A binder for this Pseudomonadota protein, which contains an N-acetyltransferase domain, has a mixed surface to cover. Hydrophobic side chains lie beside arginines and exposed backbone, so the problem is to bury the greasy parts without leaving polar groups short of partners. All structures and binding effects here are computational predictions, not experimental observations.

Target: MTGIQCLITPAWTPDVAHTLHPLDDEAAFAASFALMQQLRPHLSCPERYVAQLTRQTQQGYRLLGARDAERIVGLAGYRLQENLIYGRFVYIDDLVVTPDLQRSGLGAQLLDTVRAEALRLGCDHLVLDTGLHNALAQRFYFRCGLLSRGIHFCEDLRP

Starting minibinder: GYEQIIEAFDAYLEEKKELFPNQGLSEDEVVDVVFLAFYVQYKQQGTKEEQEDFKKLTEERAKEKGLSYEEYIKELFEGDDVVQ

Predicted complex (target, then binder):
């Protein structure tokens, strides 16, 4: 592949594609902890993390993993959802790539795989949020063809 | 129209300049992120006139950087996959 990708399609095809596969049992969840902790620094206990992912999976959460040999180097956690705004859609809860592979196209590969799954499931939209101040993630999502459509508001209900 | 595109661009740029300090992008790079955002928006959902008008603005930016339009667009899509 040469030249500019002039289409709305995602970023450059990586030189080496990683094997992507579902992480769907407790051992696989445990193996993902270290990388997820880079995205979610407040996570401190692998056992609580595995228990939480098990509960989330019972409610539709799915975790996609990328491996480089035995090491998990990328993660995409997502949920099939339905509401009056988007109809049927996939929401991406978690998307992270290990720092040493952040120039490899792996993030785009993960996103593309989740997009393909959303299409296969008959979804009309792919949705996610990132922080207002997160310039690098926003740039990445724009490069992948996503549009900024709303502002996420939240309230901490614990005084 | 062209004037409305400039207004929207400038408003969005001012917002990002306030939100993006200390994120590892220079002020010049923040401008390029805004061009990228608008490029994708108009490419996917813009009228032919909006696309043509925004292309004029983008050509001026490319000239400022010593690039052809095609070279500038290519560079907008190059770089790290920092995801969160």

Each mutant is compared with the template, the best design so far. Mutated positions belong to the binder, and the residues they contact belong to the target.

## Mutant 1

Gln44, in helix 2, hydrogen-bonds to the Gly145 backbone and rests on Leu147, while Glu70, in helix 4, has no steady partner. What does Gln44Tyr/Glu70Arg do?

Result: Predicted affinity falls sharply, and no reliable pose emerges. Losing the amide's hydrogen bond is a plausible cause, though Arg70 may contribute.

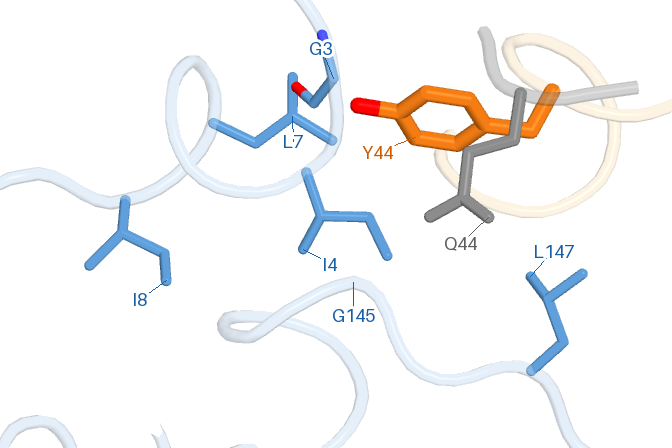
Gln44Tyr near Ile4, Gly145 and Leu147, with the old side chain gray, the new one orange and target residues blue. Here and below, any dashes link polar atoms that lie close in one sampled model; the text follows the consensus of the predictions, so the two can differ.

## Mutant 2

In helix 2, Val33 lies against Arg139 and Phe142, and Gln45 against Leu147. How does Val33Ile/Gln45Glu fare?

Result: The pair is predicted to strengthen binding and becomes the template. Both positions keep their contacts, Glu45 adds a salt bridge to Arg149, and binder Leu36 reaches Arg139. Charge pairing and fuller packing could each help.

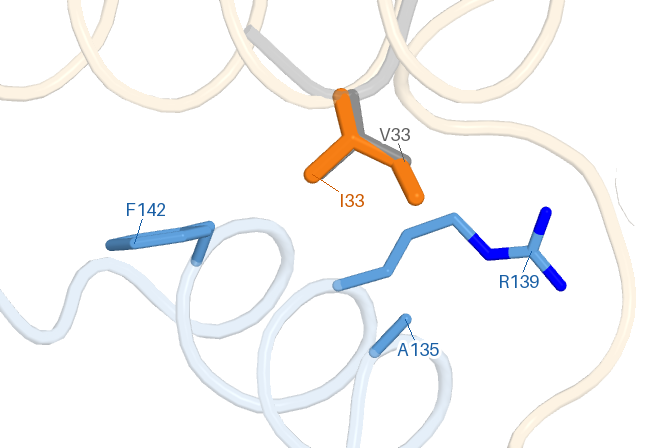
Val33Ile beside Arg139 and Phe142.

## Mutant 3

Two loop residues change in Gln23Ala/Val82Phe. Gln23 grazes His133 and Leu136, and Val82 leans on Leu136. What follows?

Result: Predicted affinity rises, and both mutations are carried forward. Ala23 only brushes Ala135, but Phe82 settles among Leu95, Val96, Phe140 and Tyr141. Filling this hydrophobic pocket probably helps, although neither mutation is tested alone.

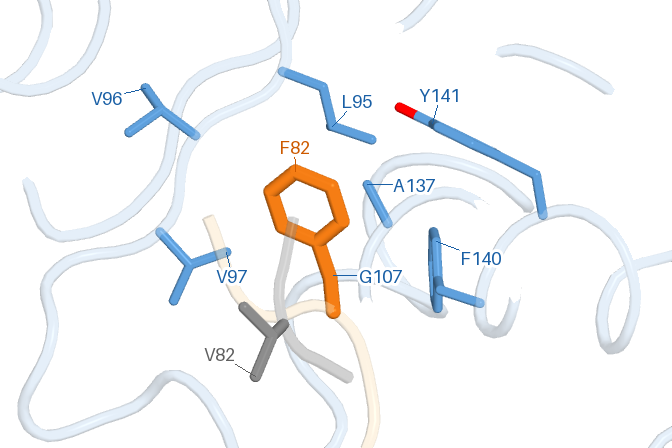
Val82Phe among Leu95, Val96, Phe140 and Tyr141.

## Mutant 4

Leu19, in helix 1, contacts His133, and Phe82 occupies its pocket. What is the effect of Leu19Asn/Phe82Val?

Result: Predicted affinity drops steeply. Asn19 shifts to Leu132, and Val82 withdraws to Leu136. Less hydrophobic burial at either site could be responsible.

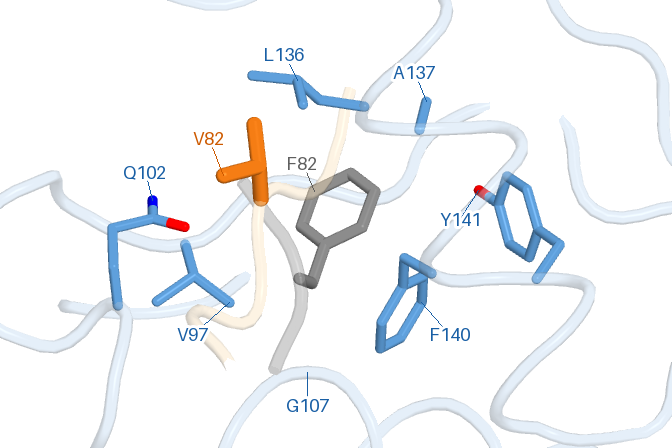
Phe82Val near Leu136, Phe140 and Tyr141.

## Mutant 5

Glu45 pairs with Arg149. Asp80, in the C-terminal tail, pairs with Arg103 and bonds to Arg143 through its backbone. How does Glu45Lys/Asp80Pro compare?

Result: It is predicted to weaken binding greatly. Both salt bridges disappear, though Pro80 still touches Arg103, and binder Phe82 leaves Leu95 and Phe140. The arginines probably prefer acidic neighbors, and proline may distort the tail.

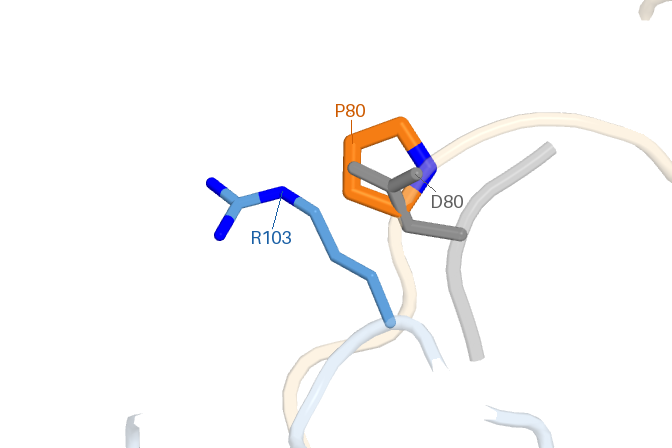
Asp80Pro beside Arg103.

## Mutant 6

Loop residue Glu78 makes a backbone hydrogen bond to Arg143, and Phe82 contacts the pocket around Phe140. What happens with Glu78Ser/Phe82Val?

Result: Predicted affinity falls. Ser78 keeps the bond, while Val82 moves to Gln102 and Leu136, leaving the pocket to binder Val83. Valine seems a poorer filler. The steeper drop in mutant 4, which shares Phe82Val, suggests that Leu19Asn carries its own cost.

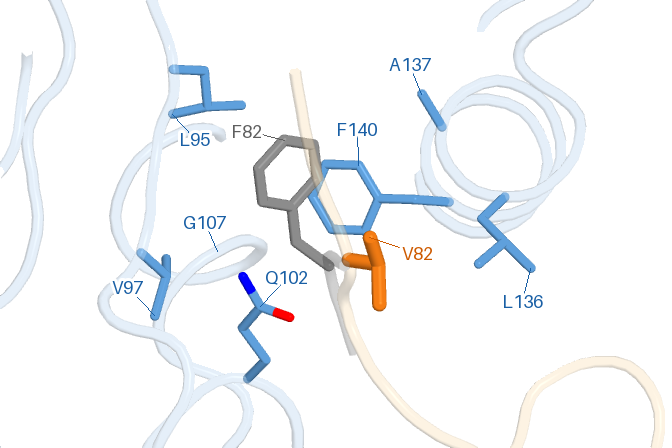
Phe82Val near Leu95, Gln102, Leu136 and Phe140.

## Mutant 7

Gln44 bonds to Gly145, and tail residue Val83 touches Gln102 and Leu136. What comes of Gln44Ser/Val83Leu?

Result: This mutant is predicted to weaken binding severely, and its placement is uncertain. Serine may be too short to reach Gly145, or leucine may crowd the tail.

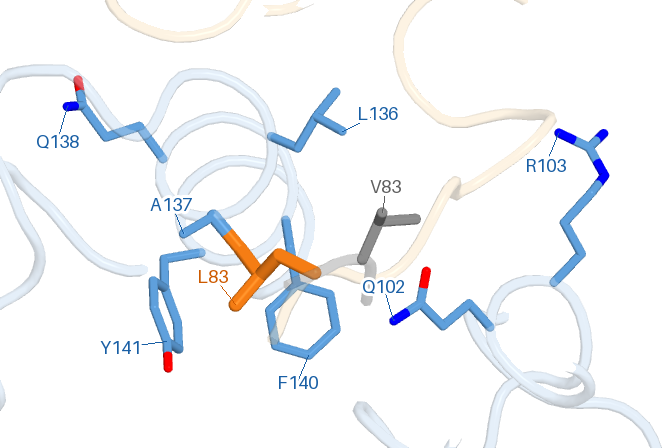
Val83Leu near Gln102 and Leu136.

## Mutant 8

Lys74, in helix 4, only skims Ala11, whereas Phe82 contacts Leu95, Val96, Phe140 and Tyr141. What does Lys74Val/Phe82Ile change?

Result: Predicted affinity holds about level, and the template stays. Val74 remains peripheral. Ile82 retains Leu95 and Phe140 and adds a backbone hydrogen bond to Gln102, suggesting that a sizable aliphatic group can replace the ring.

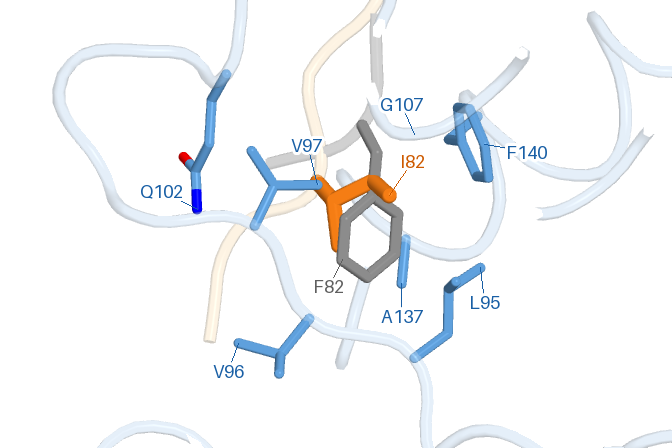
Phe82Ile near Leu95, Gln102 and Phe140.

## Mutant 9

Ile33 rests on Arg139. In the tail, Asp81 hydrogen-bonds to the backbone of Gly105, Leu106 and Gly107. How does Ile33Lys/Asp81Gly perform?

Result: Predicted affinity plunges, with no dependable pose. Lysine may be repelled by Arg139, and glycine has no carboxylate to accept bonds from the backbone NH groups at the start of the target helix.

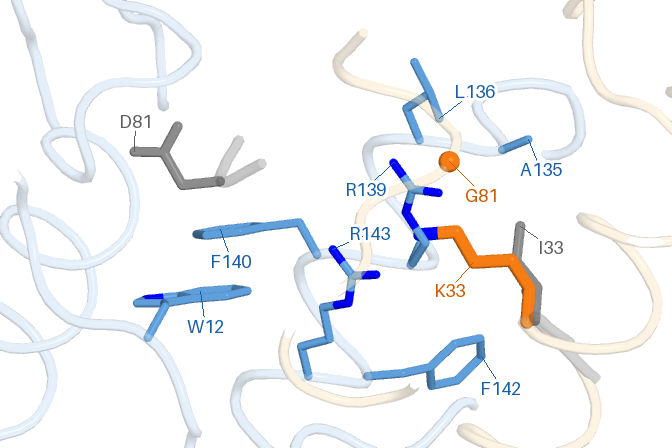
Asp81Gly and Ile33Lys, laid onto the template's pose, with Arg139, Phe140 and Phe142.

## Mutant 10

Leu36, in helix 2, nestles against Arg139, Phe142 and Arg143, while Asp81 caps the helix beginning at Leu106. What about Leu36Ala/Asp81Ser?

Result: A large fall in affinity is predicted, and the binder cannot be placed with confidence. Alanine probably leaves a gap, and a lone hydroxyl is unlikely to match the carboxylate's bonding.

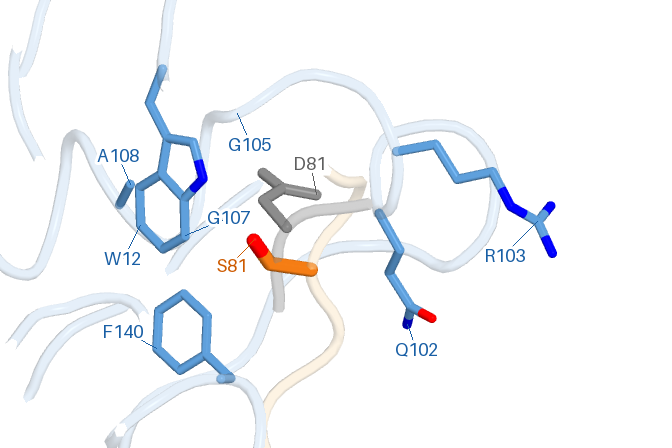
Asp81Ser near Gly105, Gly107 and Ala108.

## Mutant 11

Phe77, in helix 4, lies against Arg143, and Val83 against Gln102 and Leu136. Where does Phe77Lys/Val83Ile lead?

Result: It is predicted to weaken binding substantially. Lys77 hardly reaches Arg143, which also loses binder Leu36, and Ile83 turns toward Leu95, Val96 and Phe140. Arginine probably suits an aromatic neighbor better than another cation, though the rearranged tail may matter too.

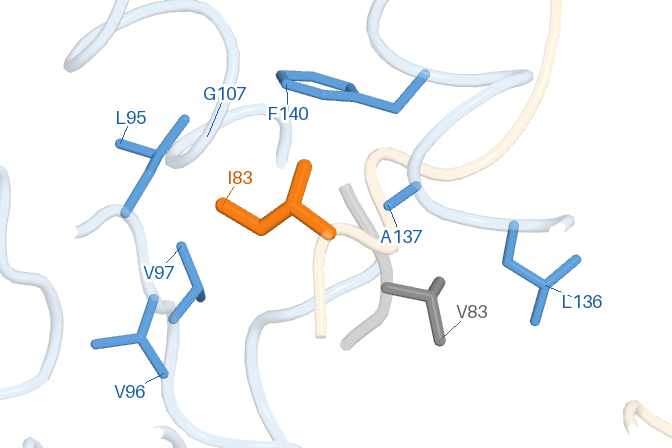
Val83Ile near Leu95, Val96 and Phe140.

## Mutant 12

Leu19 touches His133, and Leu36 touches Arg139, Phe142 and Arg143. What is expected of Leu19Gln/Leu36Tyr?

Result: Predicted affinity falls a long way, and no convincing pose is found. Together with the alanine mutant, this hints that position 36 needs a medium-sized side chain, but a polar residue at 19 could also explain the loss.

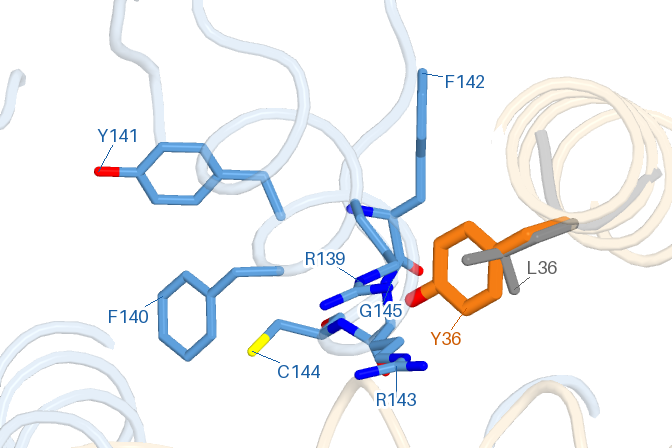
Leu36Tyr, laid onto the template's pose, near Arg139, Phe142 and Arg143.

## Mutant 13

Leu19 meets His133 with its side chain, and Glu78 meets Arg143 with its backbone. How does Leu19Lys/Glu78Asp do?

Result: Predicted affinity is far lower. Lys19 touches Leu132 and His133, and Asp78 keeps the backbone bond, so the contacts offer no clear explanation. Every polar replacement of Leu19 does accompany a large loss.

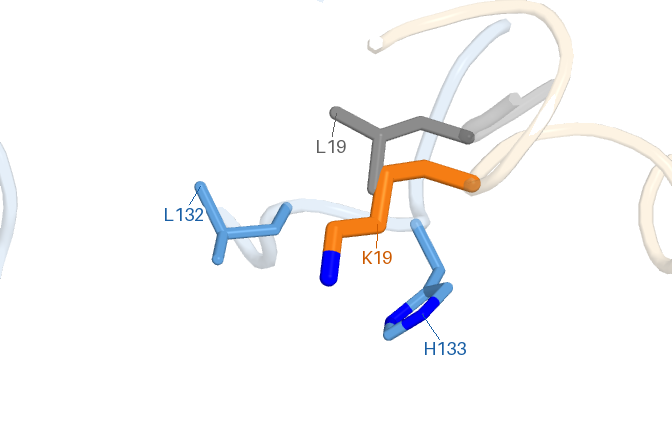
Leu19Lys beside Leu132 and His133.

## Mutant 14

Asp81 bonds to the backbone from Gly105 to Gly107, and terminal Gln84 contacts Leu39. What does Asp81Glu/Gln84His bring?

Result: The pair is predicted to weaken binding. Glu81 bonds to Gly105, Leu106 and Gln102 but misses Gly107, and His84 makes only glancing contacts. The longer acid may fit the helix end less precisely.

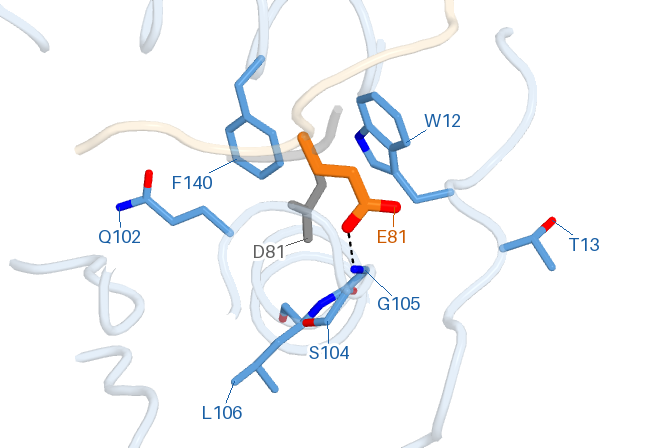
Asp81Glu near Gln102, Gly105 and Leu106.

## Mutant 15

Neither Pro21, in a loop, nor Glu60, in helix 3, has a steady target contact. What is the outcome of Pro21Ala/Glu60Lys?

Result: Predicted affinity rises, giving a new template. Neither new residue gains a steady contact, so the interface does not explain the gain. An effect on the binder's own fold is possible.

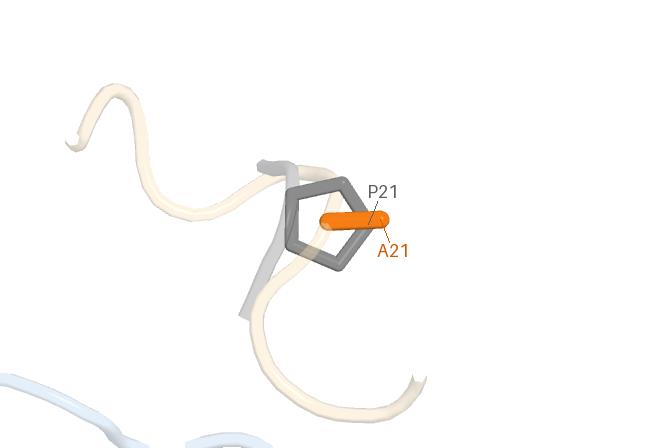
Pro21Ala, with no target residue close enough to draw.

## Mutant 16

Gln44 now contacts Ile4 as well as Gly145 and Leu147, while Glu45 touches Leu147 and pairs with Arg149. How does Gln44Phe/Glu45Asp measure up?

Result: Predicted affinity declines sharply. Phe44 keeps only Leu147, and Asp45 keeps only the salt bridge. As with tyrosine and serine, losing the glutamine's bond to Gly145 is a likely cause, perhaps compounded by the shorter acid.

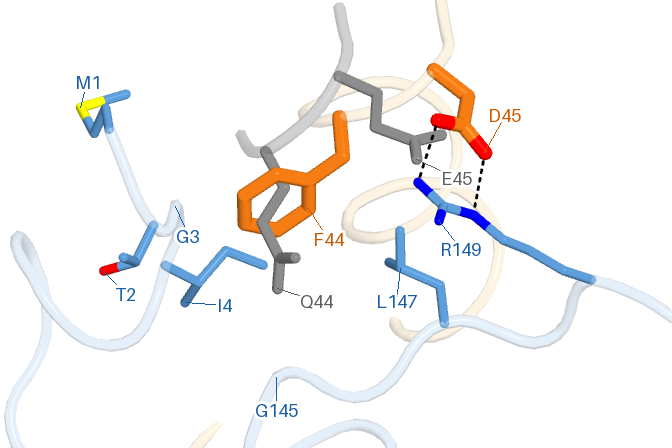
Gln44Phe and Glu45Asp near Ile4, Gly145, Leu147 and Arg149.

## Mutant 17

Asp80 pairs with Arg103, and Asp81 now bonds to the backbone from Gly105 to Ala108. What results from Asp80Asn/Asp81Tyr?

Result: This mutant is predicted to weaken binding drastically. Asn80 merely brushes Arg103, and Tyr81 leans on that arginine instead of capping the helix. The tail has probably lost both polar anchors.

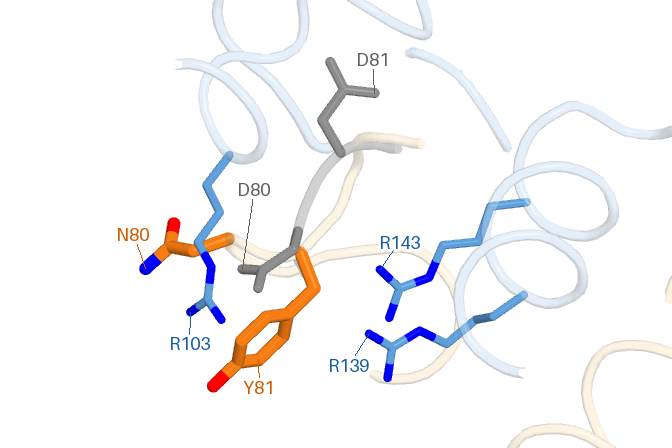
Asp81Tyr and Asp80Asn near Arg103, Arg139 and Arg143, with the old binder laid onto the new pose.

## What the target wants

The best design is mutant 15, carrying Pro21Ala/Gln23Ala/Val33Ile/Gln45Glu/Glu60Lys/Val82Phe. Its modelled interface is confident, and its predicted affinity is far above the starting design's.

Final sequence: GYEQIIEAFDAYLEEKKELFANAGLSEDEVVDIVFLAFYVQYKQEGTKEEQEDFKKLTEKRAKEKGLSYEEYIKELFEGDDFVQ

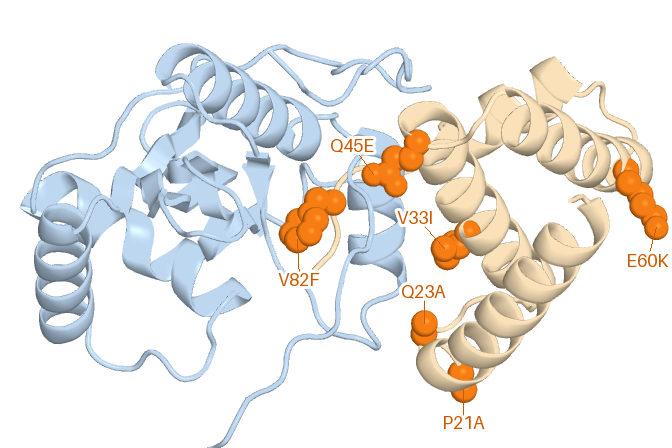
The final complex, with the target pale blue, the binder pale orange and side chains that differ from the start as orange spheres.

Because mutations come in pairs, single-position preferences are inferences. In the binder's tail, the predictions favor Asp80 beside target Arg103, Asp81 capping the helix after Gly105, and phenylalanine or isoleucine at 82 against Leu95 and Phe140, followed by a compact Val83.

Along binder helix 2, they favor hydrophobic Ile33 and Leu36 against the target's Arg139 to Arg143 stretch, Gln44 bonding to Gly145, and Glu45 reaching both Leu147 and Arg149. Binder Leu19 near His133 and Phe77 against Arg143 are best kept nonpolar.

The predictions disfavor lysines facing the target's arginines, polar residues at 19, much smaller or larger side chains at 36, and any of the tested replacements for Gln44 or Asp81.